Mutating a minibinder against an HMA domain-containing protein from Pseudomonadota

Target sequence: MSKFLATGAVMAFLFAAVPAHAETTTATLTVDKMSCVTCPLTVRKAMERVAGVIKVDVDYDSKTATVTFDDEQTSIDEIANASTEIGYPATPK

Starting binder: PFDPFEKIIDPAIKDFEENGDNPEDIQRVVAIMDSIPEAVTQQLMNSGKSDEEIEKMLEEIEDFFDKEIDKLLDKFEKRRRRRNNQ

Modelled complex:
Amino acid sequence: MSKFLATGAVMAFLFAAVPAHAETTTATLTVDKMSCVTCPLTVRKAMERVAGVIKVDVDYDSKTATVTFDDEQTSIDEIANASTEIGYPATPK
Amino acid sequence: PFDPFEKIIDPAIKDFEENGDNPEDIQRVVAIMDSIPEAVTQQLMNSGKSDEEIEKMLEEIEDFFDKEIDKLLDKFEKRRRRRNNQ
């Protein structure tokens, strides 16, 4: 007579497959000294080389970079420093 | 291969390999690369290439620059890391 309580707990496992949202963060930086059309490619490559960076979109017209990264591996400050070290000062917005 | 572009880029890369310790050295090579797409466009238009042929060549140039910039950044970081660790 008491076995009916055990069956209700089994159905709860179907919701355990919903993970927390991916540990990715999207942020925007201002990037100075992008005075040429090839400059965005260089900034993008510098930021992409930081471990934990997933995607970099550099917009020449607005002088910004939008980065998606794993915030357990890197930070927006590390990404900004990567661009700054090669001569394109980057500042988190 | 991009032999004509290598003749334009090679002197700058060799100078970077010998003297490249500063961000300005990377930016010098990038500035030379930046001048190439317009020059290629004019040459192809003058030789009668179609807009589609020119666009494809510019995409190939962009892929070439992508690889060369990776090499420049790799050498720059390794050179600075070696100096800082010595």

All structures and binding effects described here came from computational prediction, not from laboratory measurement.

The first candidate combined P23N, E62D and D70E. Binder Pro23 had rested on target Glu85, Ile86 and Gly87, Asp70 had formed a salt bridge with target Lys45, and Glu62 had no consistent contact. Predicted binding weakened relative to the starting baseline. The complex could not be modelled reliably, and no single mutation could be blamed.

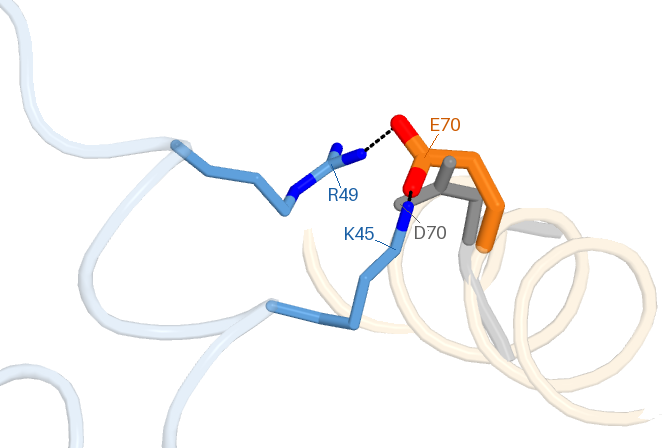
D70E beside target Lys45 and Arg49, with the old side chain gray, the new one orange and target residues blue. Only one of the repeated predictions is pictured each time, with dashes for its possible hydrogen bonds; the text follows the consensus of the predictions, so the two can differ.

E77A removed a carboxylate that had paired with target Arg49. In a word, the prediction was worse. Ala77 hardly reached the arginine, and the lost charge pairing was the likely cost. Contacts also shifted elsewhere, with binder Gln27 losing its hydrogen bond to the backbone of target Gly87.

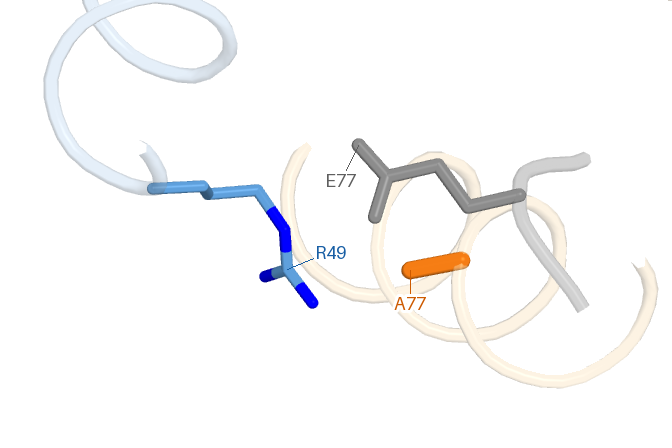
E77A beside target Arg49.

E77R reversed the charge of that same partner of Arg49. Predicted affinity was lower than the baseline's, and no dependable binding arrangement emerged. Together with the alanine result, this suggested that Arg49 favored an acid here, and a second arginine may also have repelled it.

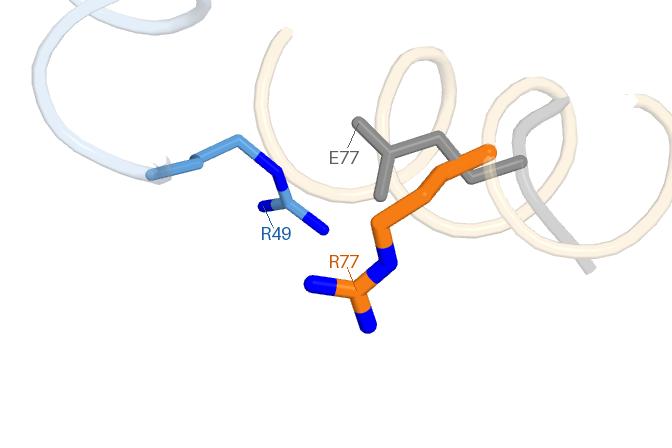
E77R beside target Arg49.

D34N altered an aspartate that had lain against target Cys36 and Thr38, hydrogen bonding to the Thr38 side chain and the backbone of Val37 and Thr38. The model called binding weakened and left the binder's placement uncertain. Asparagine keeps aspartate's bulk but swaps an acceptor for a donor, perhaps a poor match so close to the target's backbone.

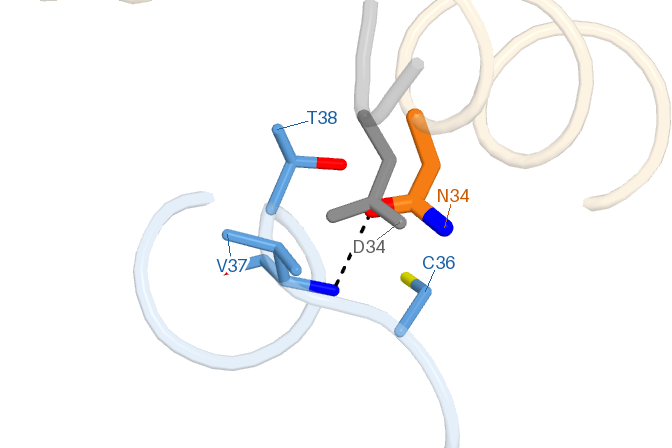
D34N beside target Cys36, Val37 and Thr38.

The next candidate carried D34F, D70N and E77D, changing that same aspartate and the acids paired with target Lys45 and Arg49. The prediction was far worse, with no trustworthy complex. Crowding by phenylalanine, lost charge at position 70 and shorter reach at 77 were all plausible causes.

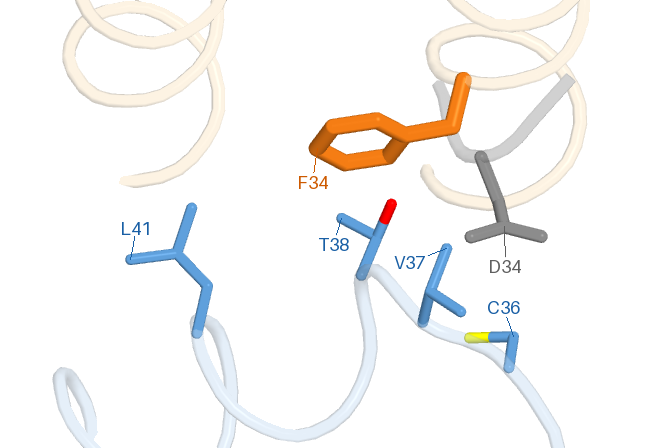
D34F, laid onto the earlier design's pose, beside target Cys36, Val37, Thr38 and Leu41.

D34A, P37Y and D66E came next. Binder Asp34 had held the hydrogen bonds around target Thr38, Pro37 had no regular partner, and Asp66 had formed salt bridges with target Arg44 and Lys45. Predicted affinity was higher, and this became the baseline. Ala34 still packed against Cys36 and Thr38, binder Tyr37 met target Val37, and Glu66 lay on target Leu41 while pairing with Arg44. The backbone of binder Val30 gained a hydrogen bond to Thr38. A small side chain at 34 and added nonpolar contact may have compensated for the aspartate's bonds, although no mutation was isolated.

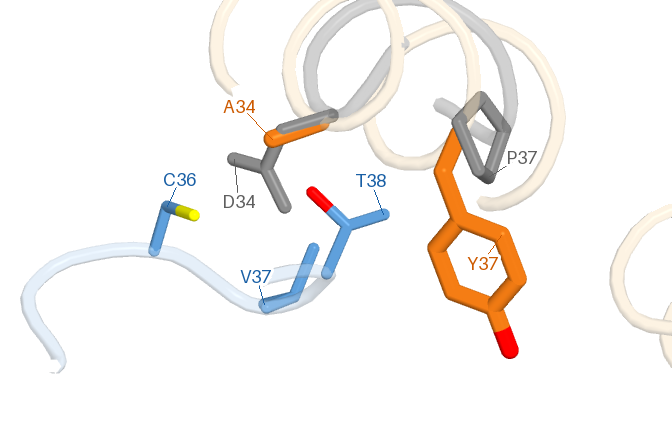
D34A and P37Y beside target Cys36, Val37 and Thr38.

Q27R replaced a glutamine that had packed against target Gly87 and Tyr88 and hydrogen bonded to the Gly87 backbone. Computed binding weakened against the new baseline. Arg27 kept that bond and the Tyr88 contact, but also lay against target Lys33. The neighboring positive charges may have imposed a cost, even though binder Glu66 gained a salt bridge with Lys45.

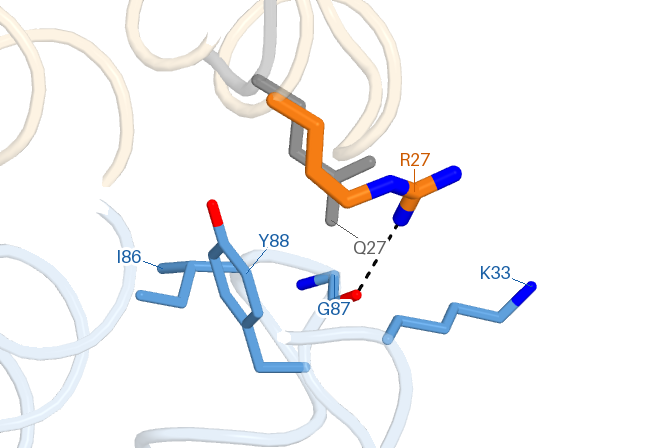
Q27R beside target Lys33, Ile86, Gly87 and Tyr88.

F64M changed a binder residue with no lasting target contact. The prediction was essentially neutral, and the baseline stayed. Met64 also remained off the interface, where one large hydrophobic side chain could apparently stand in for another.

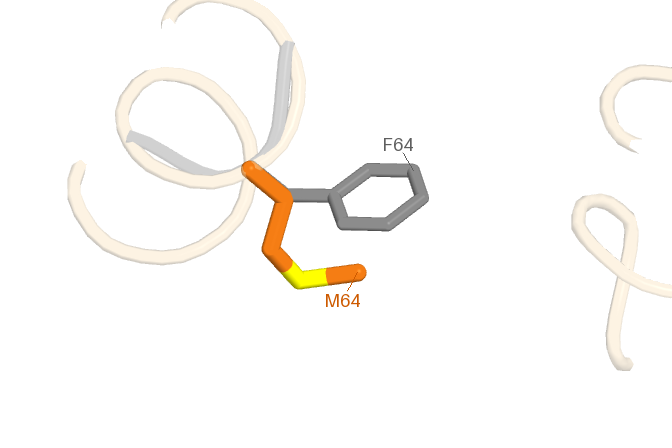
F64M, with no target residue near enough to draw.

Another candidate joined Q27R with E62L and K75A. Binder Gln27 had engaged target Gly87 and Tyr88, Glu62 had only grazed target Leu41, and Lys75 had no consistent partner. Predicted affinity rose, and all three mutations entered the baseline. Arg27 again sat by Lys33, Leu62 only brushed Leu41, Ala75 stayed clear, and binder Glu66 added packing against Lys45. Since Q27R alone had done worse, the benefit presumably depended on one or both of its companions. The contacts did not explain it, though leucine and alanine both favor helices.

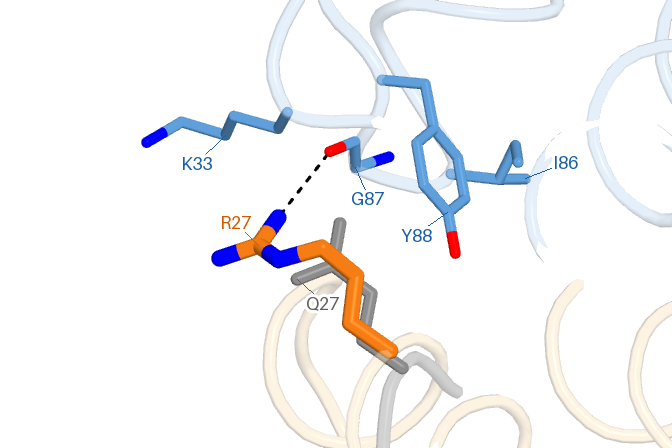
Q27R beside target Lys33, Ile86, Gly87 and Tyr88.

D74S removed another acid that had formed a salt bridge with target Arg49. Predicted binding weakened sharply, and the model no longer settled on a convincing complex. Serine is short and uncharged, so this single change suggested that the Asp74 pairing was an important anchor.

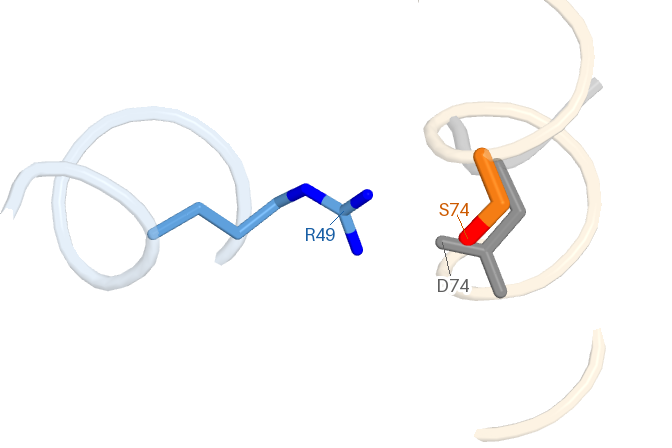
D74S, laid onto the earlier design's pose, beside target Arg49.

I26V trimmed a side chain that had packed against target Ile86. The one-word prediction was better, and the mutation was carried forward. Val26 kept its contact with Ile86, binder Tyr37 regained its contact with target Val37, and Arg27 no longer brought its charge close to Lys33, while Pro23 left Ile86. The smaller residue may have let the helix seat more comfortably.

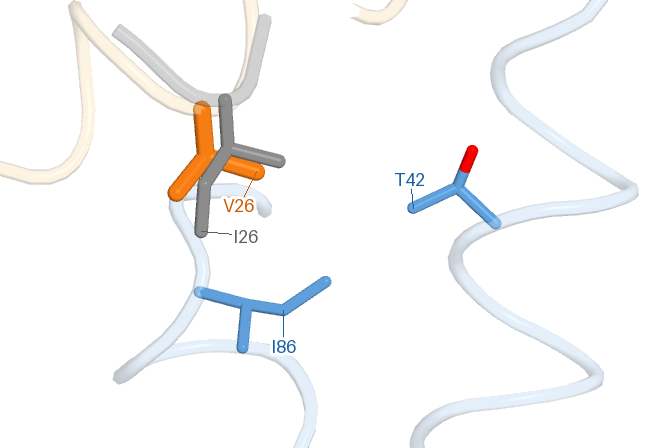
I26V beside target Thr42 and Ile86.

P23L, D74E and F76Y were tested together. Binder Pro23 had touched target Gly87, Asp74 had paired with Arg49, and Phe76 had rested on Glu85 and Ile86. Predicted affinity was much lower than the baseline's. Leu23 spread across Glu85, Ile86 and Gly87, and Tyr76 added a hydrogen bond to the Glu85 backbone. However, Glu74 scarcely met Arg49, and binder Asp70 lost its bonds to that arginine too. Disruption around Arg49 was the likeliest cause, consistent with D74S, though the other mutations could have contributed.

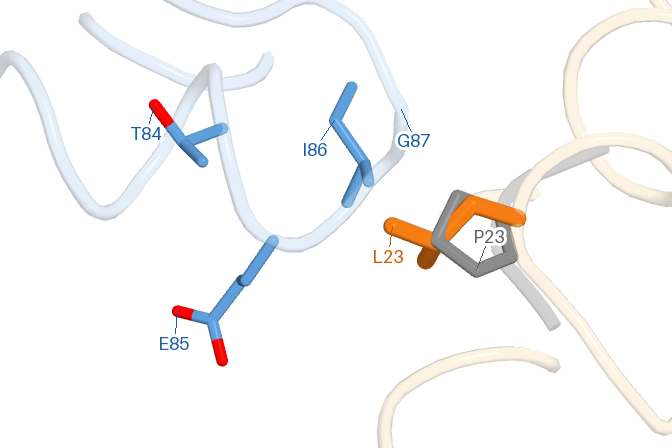
P23L beside target Thr84, Glu85, Ile86 and Gly87.

D25H, T41R and E60R changed binder positions that had no regular contact with the target. The model called binding weakened. The new residues made no steady contacts either, but Arg27's charge was again near target Lys33. The mutations made the binder more positive, which may have suited the target's basic patch poorly.

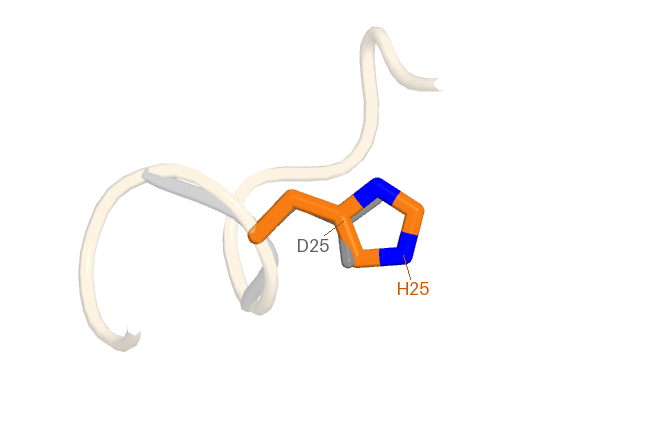
D25H, with no target residue near enough to draw.

The following candidate carried F5Y, V40H and F65L. Of the original residues, only binder Phe65 had consistently touched the target, at Thr38. In short, the prediction was worse. Leu65 barely reached Thr38, Tyr5 and His40 stayed off the interface, and Arg27 approached Lys33, although binder Glu38 gained contact with target Val37. Lost aromatic packing or a disturbed binder fold might have been responsible.

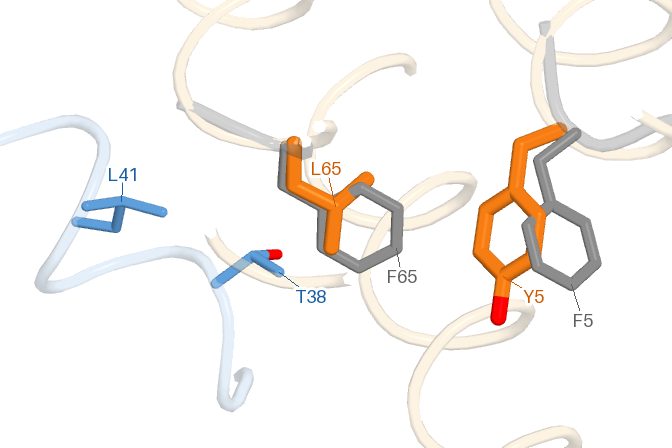
F65L and F5Y, with target Thr38 and Leu41.

R83K exchanged a residue near the binder's C terminus that had no steady target partner. Predicted affinity was similar, so the baseline stood. Lys83 kept the charge and stayed off the interface. Arg27 again neared target Lys33, suggesting that this proximity alone did not decide outcomes.

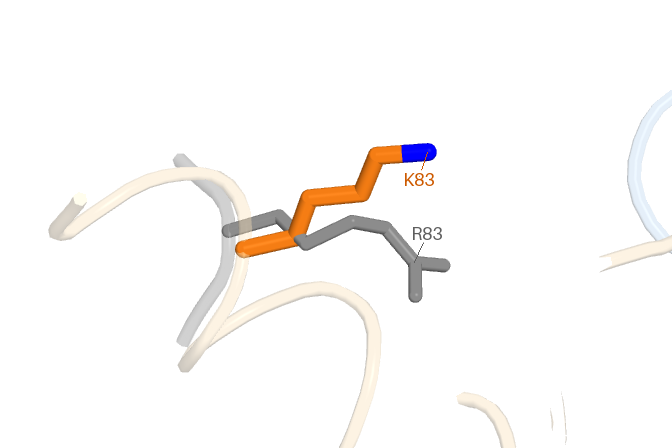
R83K, with no target residue near enough to draw.

E59Q neutralized a binder glutamate that lay outside the interface. Computed binding was about unchanged, and the mutation was not kept. Gln59 found no partner either, so this charge seemed to matter little.

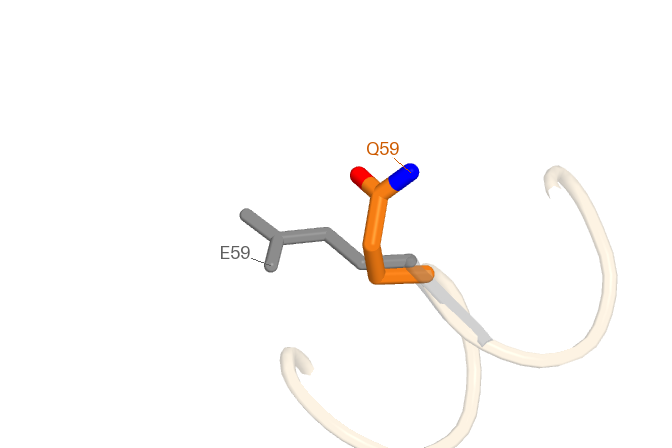
E59Q, with no target residue near enough to draw.

The best design overall carried I26V, Q27R, D34A, P37Y, E62L, D66E and K75A. It was predicted to bind far better than the starting design, with a confidently modelled interface.

Final binder: PFDPFEKIIDPAIKDFEENGDNPEDVRRVVAIMASIYEAVTQQLMNSGKSDEEIEKMLEEILDFFEKEIDKLLDAFEKRRRRRNNQ

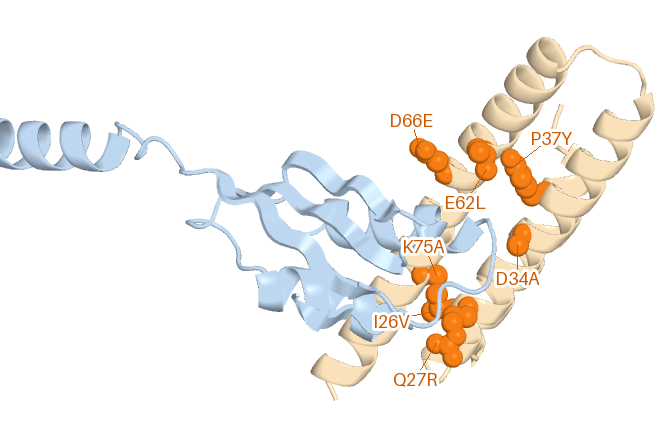
The final complex, with the target pale blue, the binder pale orange and side chains that differ from the start as orange spheres.

The predictions favored a binder that met target Arg44, Lys45 and Arg49 with acids, here Glu66, Asp70 and Asp74. Aspartate at 74 had the clearest support. Glu77 mattered in the starting design, although it made no steady contact in the final one. Beside these charges, binder Val30, Phe65, Ile69 and Leu73 supplied hydrophobic packing along the target helix from Thr38 to Arg49, while Val26 and Phe76 covered Ile86.

At the edges, the favored design placed a small Ala34 against target Cys36 and Thr38, an aromatic Tyr37 on target Val37, and Arg80 opposite target Glu85. Position 27 offered a hydrogen bond to the Gly87 backbone, but arginine there succeeded only alongside other mutations. The predictions argued against removing or reversing the acids facing Arg49 and against asparagine at 34. More tentatively, because they came from combined mutations, they also disfavored a bulky residue at 34, a smaller one at 65, glutamate at 74 and extra positive charge away from the interface.